A binder for this site on the response regulator receiver protein from Spirosoma has a mixed surface to cover. Greasy helical side chains lie among acidic and basic ones, beside a strand and loop that offer backbone hydrogen bonds. The problem is to bury the greasy parts while giving the polar groups suitable partners. All structures and binding effects here are computed, not measured.

Target sequence: MSQDQQKNWMMVVEDQVDAWLLLKGALRRTLPHVLTVDASNGPTALSYLHGCLVERRPLPRMILMDLYMPALEDGLKLLHTLKEPASAYSHLPVVVMSSSTDPRDRQHVTQRGSSYLTKPLSYSDWDSFMASIDRHWNESLTIPPV

Starting binder: MIIKEVEEILKNNDKKEILKELKKLAKKYGFEILFEFDENDQMIFAKKRKDGSTYIINIYKFNGKWKADEYIEYPDGLYIEIN

This is the structural model for those sequences.
């Protein structure tokens, strides 16, 4: 990876290994030059982000996170921590993905100013899902790095 | 080293035989198969290690070639690629 590509990276938070590796494969096909750092839970994601601040390494350009990790409370806790006004991360774009059919889950996410994407249920849904990820990624690059 | 046996199986030109042999190999070494899709050419093996980490093998076809990547999920939940 070039140094410029290493500065532009995505954090992925996904607690299920199979879902994570399916997503990683899709990212490799759609966004082949994007480096990811991958965590299975919120506390580990936050610990990694804290390390970036302490060591003065670049923060990610965006965070892609699951909502149920494994419970809704876990995902909302991460989202709320990231988006707290005093948070060093509050300006980072966060895209939340979920298989949930409950419209209240979308409301919880969008009320915090984050985007919400439905996870693909079938192979035909992956193209539109990845197009959305690609759009969010490219939009994140238009925001000046911190 | 199971990864060497995986790589040897992947030299076969017959996808059906590759899948059959990979399933036998997972059973031989006590791996859980987390994902298997015939039409997507992907298989994911996982095995919990004594230290609490999980060793993961992702087997997939990319640009016409079979690949096998190794990962560790550490007990704290960080996923790290080996190699």
């Amino acid at each position: 990876m070039s140094q410029d590509q290493q500065k532009n990276w995505m954090m992925v938070v996904e607690d299920q290994v199979d879902a994570w590796l399916l997503l990683k494969g899709a990212l490799r096909r759609t966004l082949p030059h994007v480096l990811t750092v991958d965590a299975s839970n919120g506390p580990t994601a936050l610990s990694y982000l804290h390390g970036c601040l302490v060591e003065r390494r670049p923060l990610p350009r965006m965070i892609l996170m699951d909502l149920y990790m494994p419970a809704l409370e876990d995902g909302l806790k991460l989202l709320h921590t990231l988006k707290e006004p005093a948070s060093a991360y509050s300006h980072l774009p966060v895209v939340v993905m979920s298989s949930s059919t409950d419209p209240r889950d979308r409301q919880h996410v969008t009320q915090r100013g984050s985007s919400y994407l439905t996870k693909p249920l079938s192979y035909s849904d992956w193209d539109s899902f990845m197009a959305s990820i690609d759009r969010h990624w490219n939009e994140s690059l238009t925001i000046p790095p911190v | 080293m199971i990864i060497k046996e995986v790589e040897e199986i992947l030299k076969n030109n017959d996808k059906k035989e590759i899948l059959k042999e990979l399933k036998k190999l997972a059973k031989k070494y006590g791996f859980e198969i987390l994902f298997e899709f015939d039409e997507n050419d992907q298989m994911i093996f996982a095995k919990k290690r004594k230290d609490g980490s999980t060793y993961i093998i992702n087997i997939y076809k990319f640009n016409g070639k079979w690949k096998a990547d190794e990962y560790i999920e550490y007990p704290d939940g960080l996923y790290i690629e080996i190699n």

Each design edits the running best, initially the starting binder, and is compared with it. Edited positions always belong to the binder.

Design 1 changes E to M at position 73, in strand 4, and Y to M at position 79, in strand 5. E73 hydrogen-bonds to target S40. Y79 packs against target V17, W20, D38, A39 and S40, hydrogen-bonds to the E14 backbone, and pairs backbones with D38. Keep or toss, binding-wise?

Result: Toss; predicted binding worsens greatly, and no reliable complex emerges. Methionine cannot replace either side-chain hydrogen bond, but the two edits cannot be judged separately.

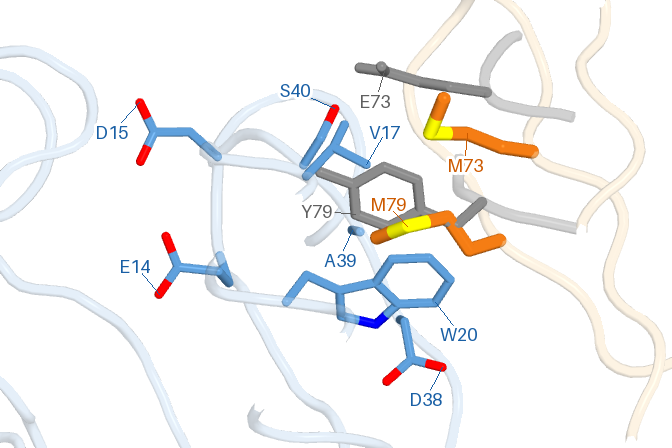
Y to M at 79 and E to M at 73 near target E14, W20, D38 and S40, with old side chains gray, new ones orange and target residues blue. These views use one predicted model apiece and draw its polar contacts as dashes; the description keeps to bonds found in a majority of the models.

Design 2 changes E to K at position 39, a loop residue with no lasting target contact, and G to P at position 77, in strand 5, whose backbone hydrogen-bonds to target S40. How does this alter the way the binder recognises the target?

Result: Predicted recognition worsens sharply, leaving the binder's placement uncertain. Proline lacks a backbone NH and restricts the chain, so it may break the S40 pairing, though the charge reversal could contribute.

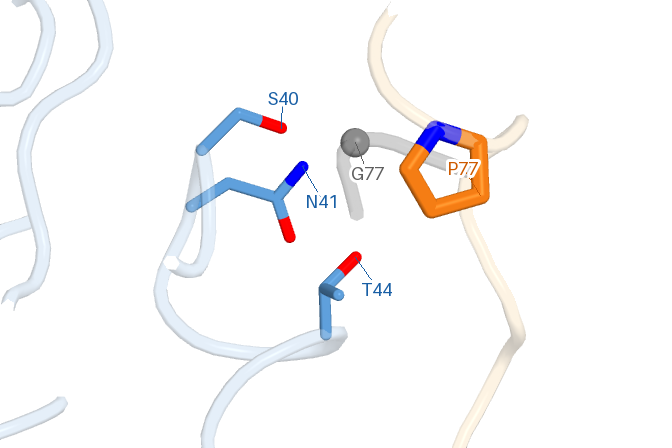
G to P at 77 near target S40, N41 and T44.

Design 3 changes only Y to H at position 79, replacing the ring that lies against target V17 and W20 and bonds to the E14 backbone. Is binding worse or better?

Result: Far worse, by prediction, with no dependable docking. Histidine is aromatic and can donate a hydrogen bond, but is probably too short to reach where the tyrosine hydroxyl does.

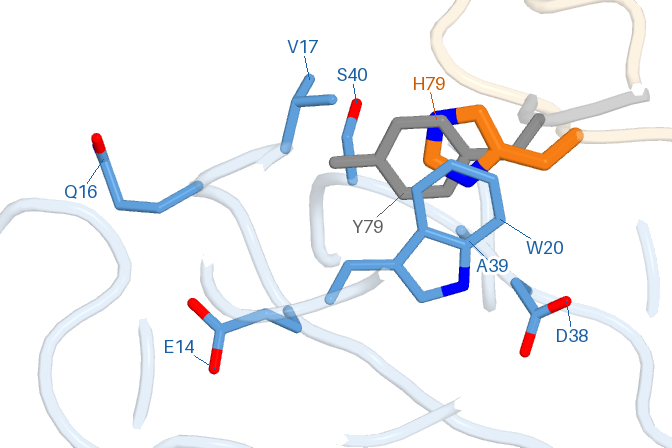
Y to H at 79 near target E14, V17, W20 and D38.

Design 4 changes Q to E at position 42, in strand 2, and Y to E at position 71, in strand 4. Q42 grazes target L21 and L22, while Y71 rests on target W20, L21 and K24. Does this variant hold onto the target as well as before?

Result: No, it is predicted to hold on far less well, and has no trustworthy pose. Both edits bring carboxylates to a greasy patch, where shedding their water is probably costly.

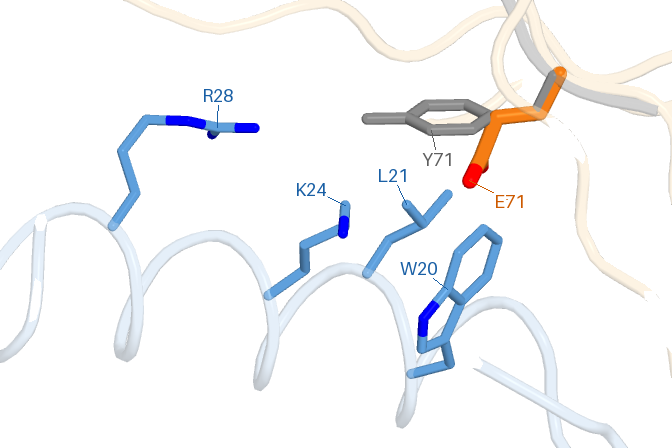
Y to E at 71, overlaid on the earlier design's pose, near target W20, L21 and K24.

Design 5 changes Y to I at position 79, where tyrosine spans target V17, W20 and D38 through S40 and bonds to E14. Keep or toss?

Result: Toss; computed binding worsens greatly. I79 retains the W20 and D38 contacts, backbone pairing included, but loses the rest. Binder Y71 and E81 gain polar contacts with target R28, while binder I56 and F62 leave target V17 and R28. A short hydrophobic side chain seems insufficient here.

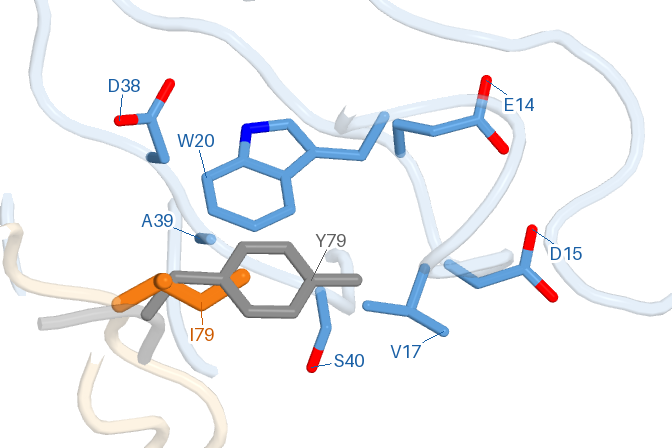
Y to I at 79 near target E14, W20 and D38.

Design 6 changes D to N at position 76, a loop residue whose backbone bonds to target N41 and T44, and Y to R at position 79, the tyrosine reaching from target W20 to E14. What happens to recognition?

Result: Predicted recognition improves, and this becomes the running best. N76 preserves the backbone bonds. R79 still contacts target W20, D38 and S40, gives up V17 and A39, and bonds to the backbones of both E14 and D15. Binder F62 gains target R29, and binder E73 loses its S40 bond. Arginine's long, hydrogen-donating side chain plausibly suits this acidic corner, though removing the charge at 76 may also help.

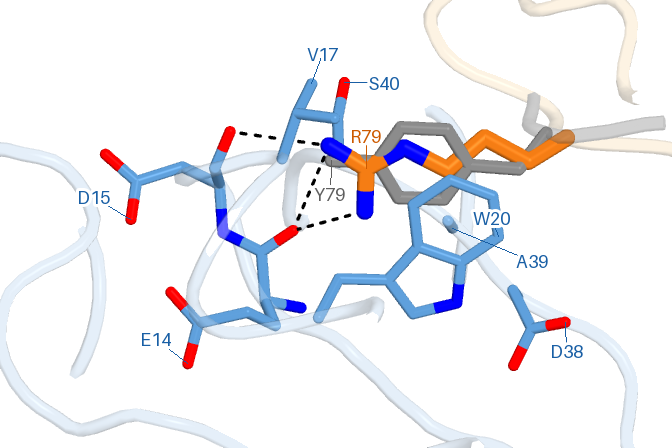
Y to R at 79 near target E14, D15, W20 and D38.

Design 7 changes G to H at position 77, which pairs with the target S40 backbone, and R to F at position 79, which bonds to target E14 and D15. Is binding worse or better?

Result: Much worse in the prediction, with no clear binding arrangement. Phenylalanine cannot make those side-chain bonds, and histidine may crowd the close approach that glycine allows. Either could be responsible.

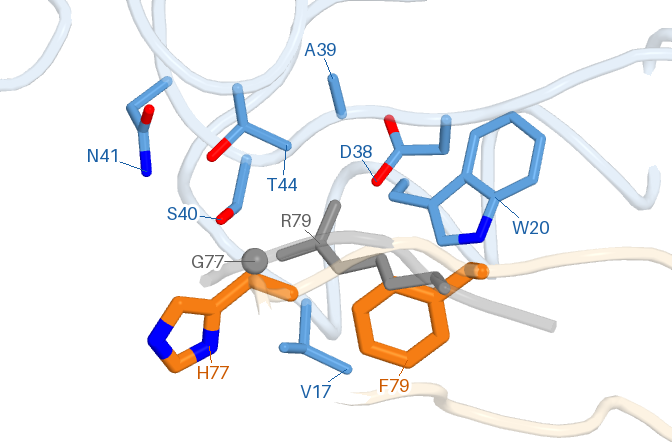
R to F at 79 and G to H at 77 near target W20, D38, S40 and N41.

Design 8 changes I to V at position 44, in strand 2, and Y to M at position 71. I44 covers target D18 and L21. Y71 covers target W20, L21 and K24 and hydrogen-bonds to R28. Does the variant hold on as well?

Result: No, its modelled hold is far weaker. V44 reaches only L21, and M71 only W20 and L21. Binder L34 and I56 lose target V17, although binder E81 gains a salt bridge to target K24. Together, the smaller side chains appear to underfill the interface.

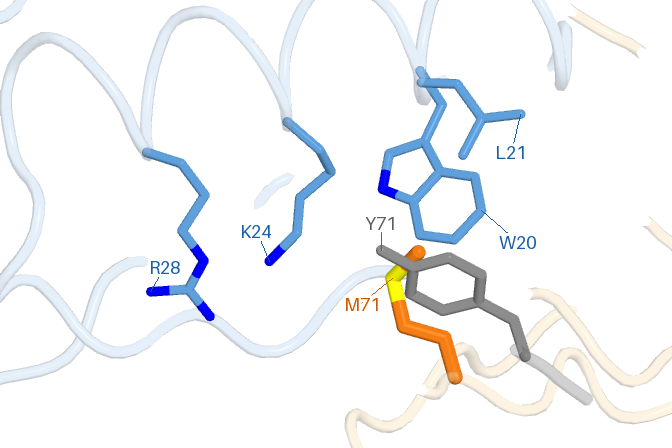
Y to M at 71 near target W20, L21, K24 and R28.

Design 9 changes F to L at position 62, in strand 3, where the ring leans on target R29. Keep or toss?

Result: Either. Predicted binding is essentially unaffected, and the running best stands. L62 also lies against R29, and binder Q42 settles against target L22. Covering the arginine's hydrocarbon stem apparently needs no ring.

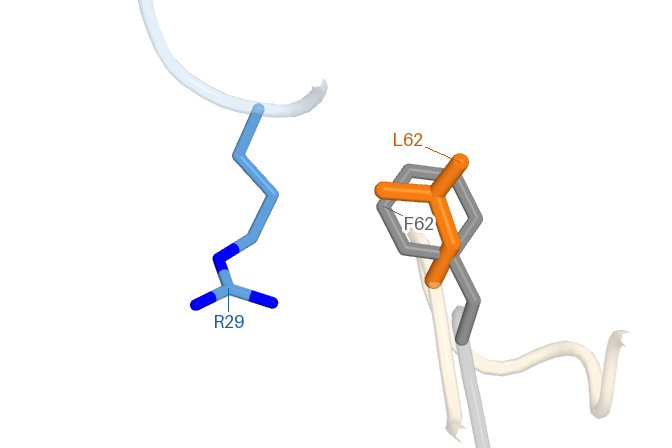
F to L at 62 beside target R29.

Design 10 changes I to K at position 56, in strand 3, and E to I at position 81, in strand 5. I56 sits against target V17, and E81 forms a salt bridge with target R28. How does recognition change?

Result: Computed recognition worsens greatly, with no convincing complex. A charge beside V17 may be unfavorable, and isoleucine cannot form the salt bridge; their separate effects are unknown.

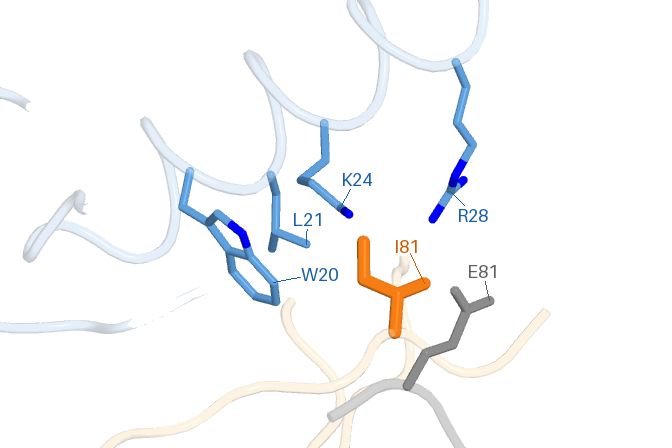
E to I at 81 near target K24 and R28.

Design 11 changes L to R at position 78, which touches target Y48 from strand 5, and E to R at position 81, the partner of target R28. Is binding worse or better?

Result: Neither; predicted binding is about the same, and the edits are not carried forward. R78 merely brushes target T44, and R81 finds no stable partner. Binder D69 loses its salt bridge to R28, and binder R79 loses its packing and backbone pairing with target D38. The contacts do not explain this tolerance, but it points toward K56 as the likelier problem in design 10.

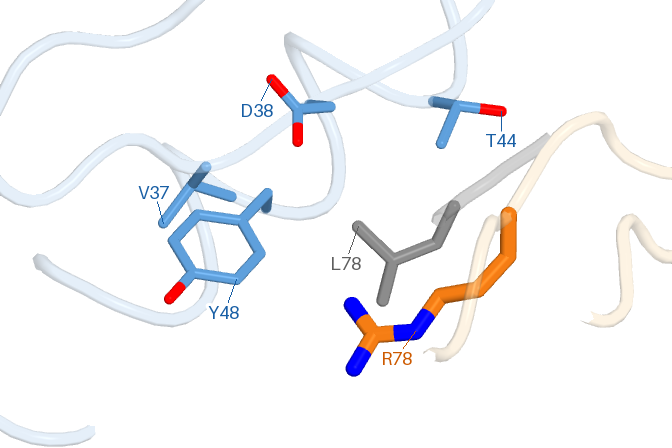
L to R at 78 near target T44 and Y48.

Design 12 changes R to L at position 79, where arginine lies along target W20, D38 and S40 and bonds to E14 and D15. Does the variant hold on as well?

Result: No, it is expected to hold on far less well, and no reliable pose is found. Like isoleucine, leucine lacks both reach and a polar tip, which probably explains the loss.

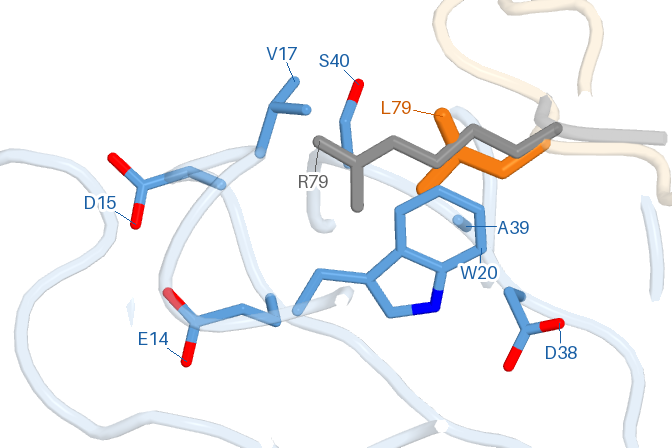
R to L at 79 near target E14, D15, W20 and D38.

Design 13 changes L to I at position 10, in helix 1, and E to Q at position 73. L10 has no persistent target contact, and E73 now only skims target V17 and S40. Keep or toss?

Result: Keep; predicted binding improves, and both edits enter the running best. The contacts are unchanged and offer no explanation. Removing a negative charge near the target's acidic patch may help, but so might altered packing within the binder.

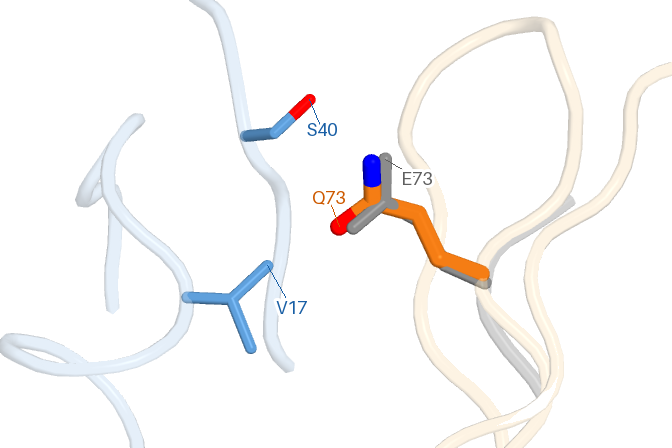
E to Q at 73 near target V17 and S40.

Design 14 changes F to T at position 62, now against target R28 and R29, and R to Y at position 79, the donor to target E14 and D15. How is recognition affected?

Result: Predicted recognition worsens, so the running best stays. T62 makes no lasting contact, and binder Y60 slips off R28. Y79 recovers its original contacts but lacks the D15 bond. New hydrogen bonds, from binder Y71 to R28 and binder Q73 to target S40, apparently do not compensate. Either edit may carry the cost.

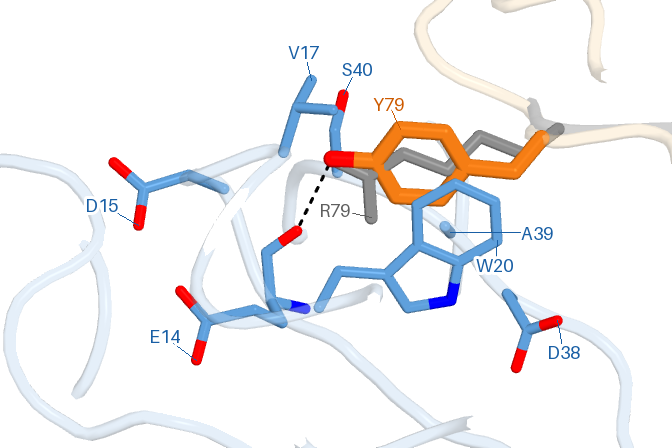
R to Y at 79 near target E14, D15, V17 and W20.

Design 15 changes F to Y at position 62, adding a hydroxyl to the ring that covers target R28 and R29. Is binding worse or better?

Result: Neither; computed binding barely changes, and F62 stays. Y62 touches R28 but not R29. As with leucine, a sizeable side chain against either arginine seems sufficient.

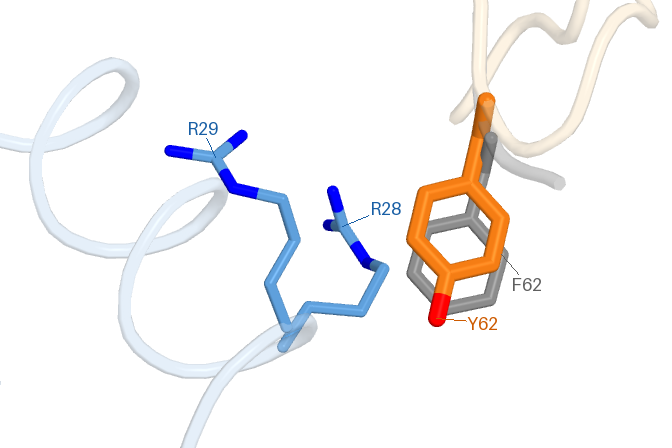
F to Y at 62 beside target R28 and R29.

Design 16 changes F to R at position 35, which meets target D18 and L22 from strand 1, and R to K at position 79, which bonds to target E14 and D15. Does the variant hold on as well?

Result: No, the predicted hold is far weaker, and the docking is uncertain. Lysine keeps the charge but lacks arginine's flat, branched hydrogen-bonding head. That may matter, though this pair alone cannot separate it from the edit at 35.

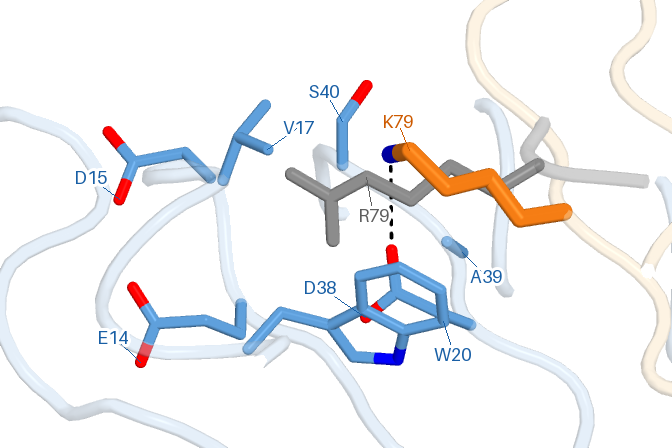
R to K at 79 near target E14, D15, W20 and D38.

Design 17 changes N to R at position 40, a loop residue lightly touching target L22 and Y123, and I to Q at position 56, which contacts target V17. Keep or toss?

Result: Toss; modelled binding worsens greatly, with no credible pose. Glutamine, like lysine earlier, may be too polar for V17, but a bulky arginine could also disturb the loop.

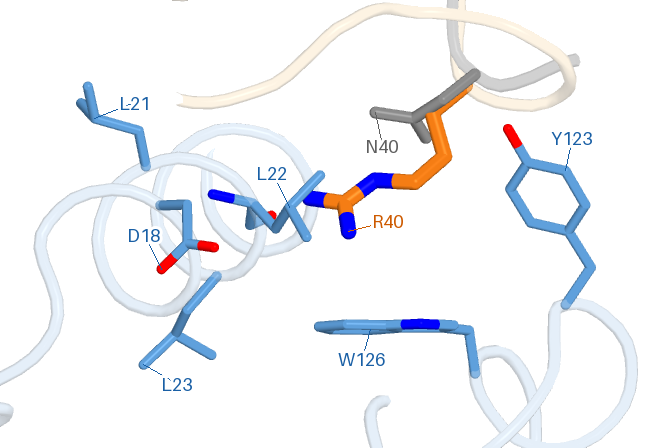
N to R at 40, overlaid on the earlier design's pose, near target L22 and Y123.

Design 18 changes Y to L at position 74, a strand 4 residue with no regular target contact. How does this alter recognition?

Result: Predicted recognition improves, and this becomes the running best. L74 does not engage the target either, but binder L78 now rests against target Y48. The benefit is probably indirect, perhaps through the positioning of the neighboring strand.

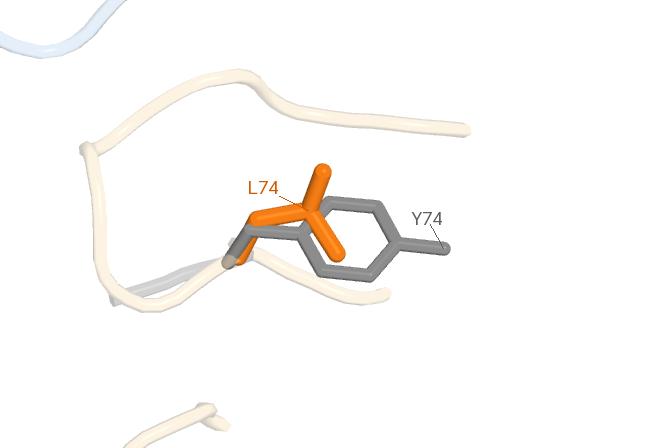
Y to L at 74, with no target residue near enough to be drawn.

Design 19 changes M to S at position 1, which has no sustained target contact, and F to R at position 35, which lies against target D18 and L22. Is binding worse or better?

Result: Neither; predicted binding is about the same, and neither edit is carried forward. S1 stays out of the interface, and R35 keeps L22 but loses D18. Arginine's stem may stand in for the ring. This suggests that K79 is the main problem in design 16, although the backgrounds differ.

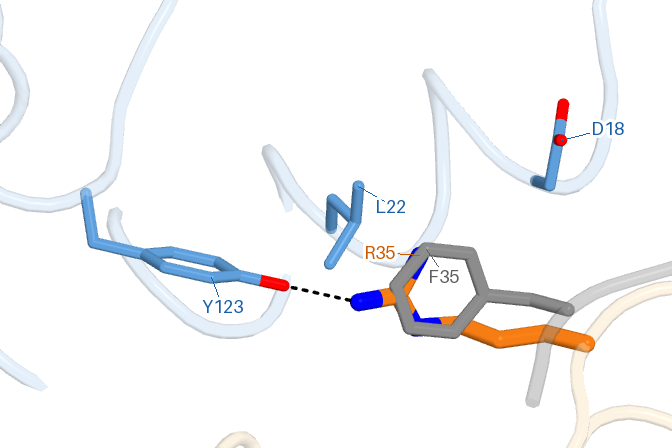
F to R at 35 near target D18, L22 and Y123.

The best design overall is design 18, predicted to bind far better than the start, with a confidently modelled interface. It carries L to I at position 10, E to Q at 73, Y to L at 74, D to N at 76 and Y to R at 79.

Final binder: MIIKEVEEIIKNNDKKEILKELKKLAKKYGFEILFEFDENDQMIFAKKRKDGSTYIINIYKFNGKWKADEYIQLPNGLRIEIN

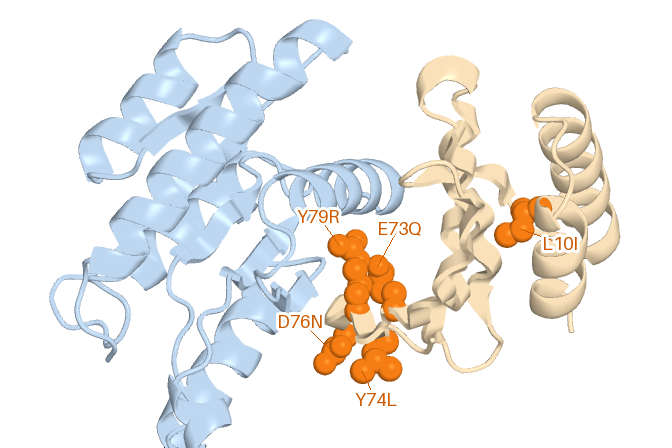
The whole final complex, with the target pale blue, the binder pale orange and side chains that differ from the start as orange spheres.

The predictions favor a long hydrogen-bond donor at binder position 79, able to lie along target W20 and reach the backbone at E14 and D15. Arginine features in the best designs and tyrosine is workable. Histidine, isoleucine and leucine fare badly, as do paired edits containing methionine, phenylalanine or lysine. Nearby, they favor keeping G77, whose backbone pairs with target S40.

Across target V17, W20 and L21, the predictions favor full hydrophobic coverage from binder I44, I56 and Y71. Designs that shrink these or make them polar do poorly, though always with two edits at once. Binder position 62 accepts F, L or Y against the target's arginines, and positions 35, 78 and 81 appear forgiving. Neutral amides at 73 and 76 accompany predicted gains without being tested alone, and leucine is favored over tyrosine at 74. Above all, avoid shortening the side chain at 79, removing its polar tip, or placing charge against the target's greasy center.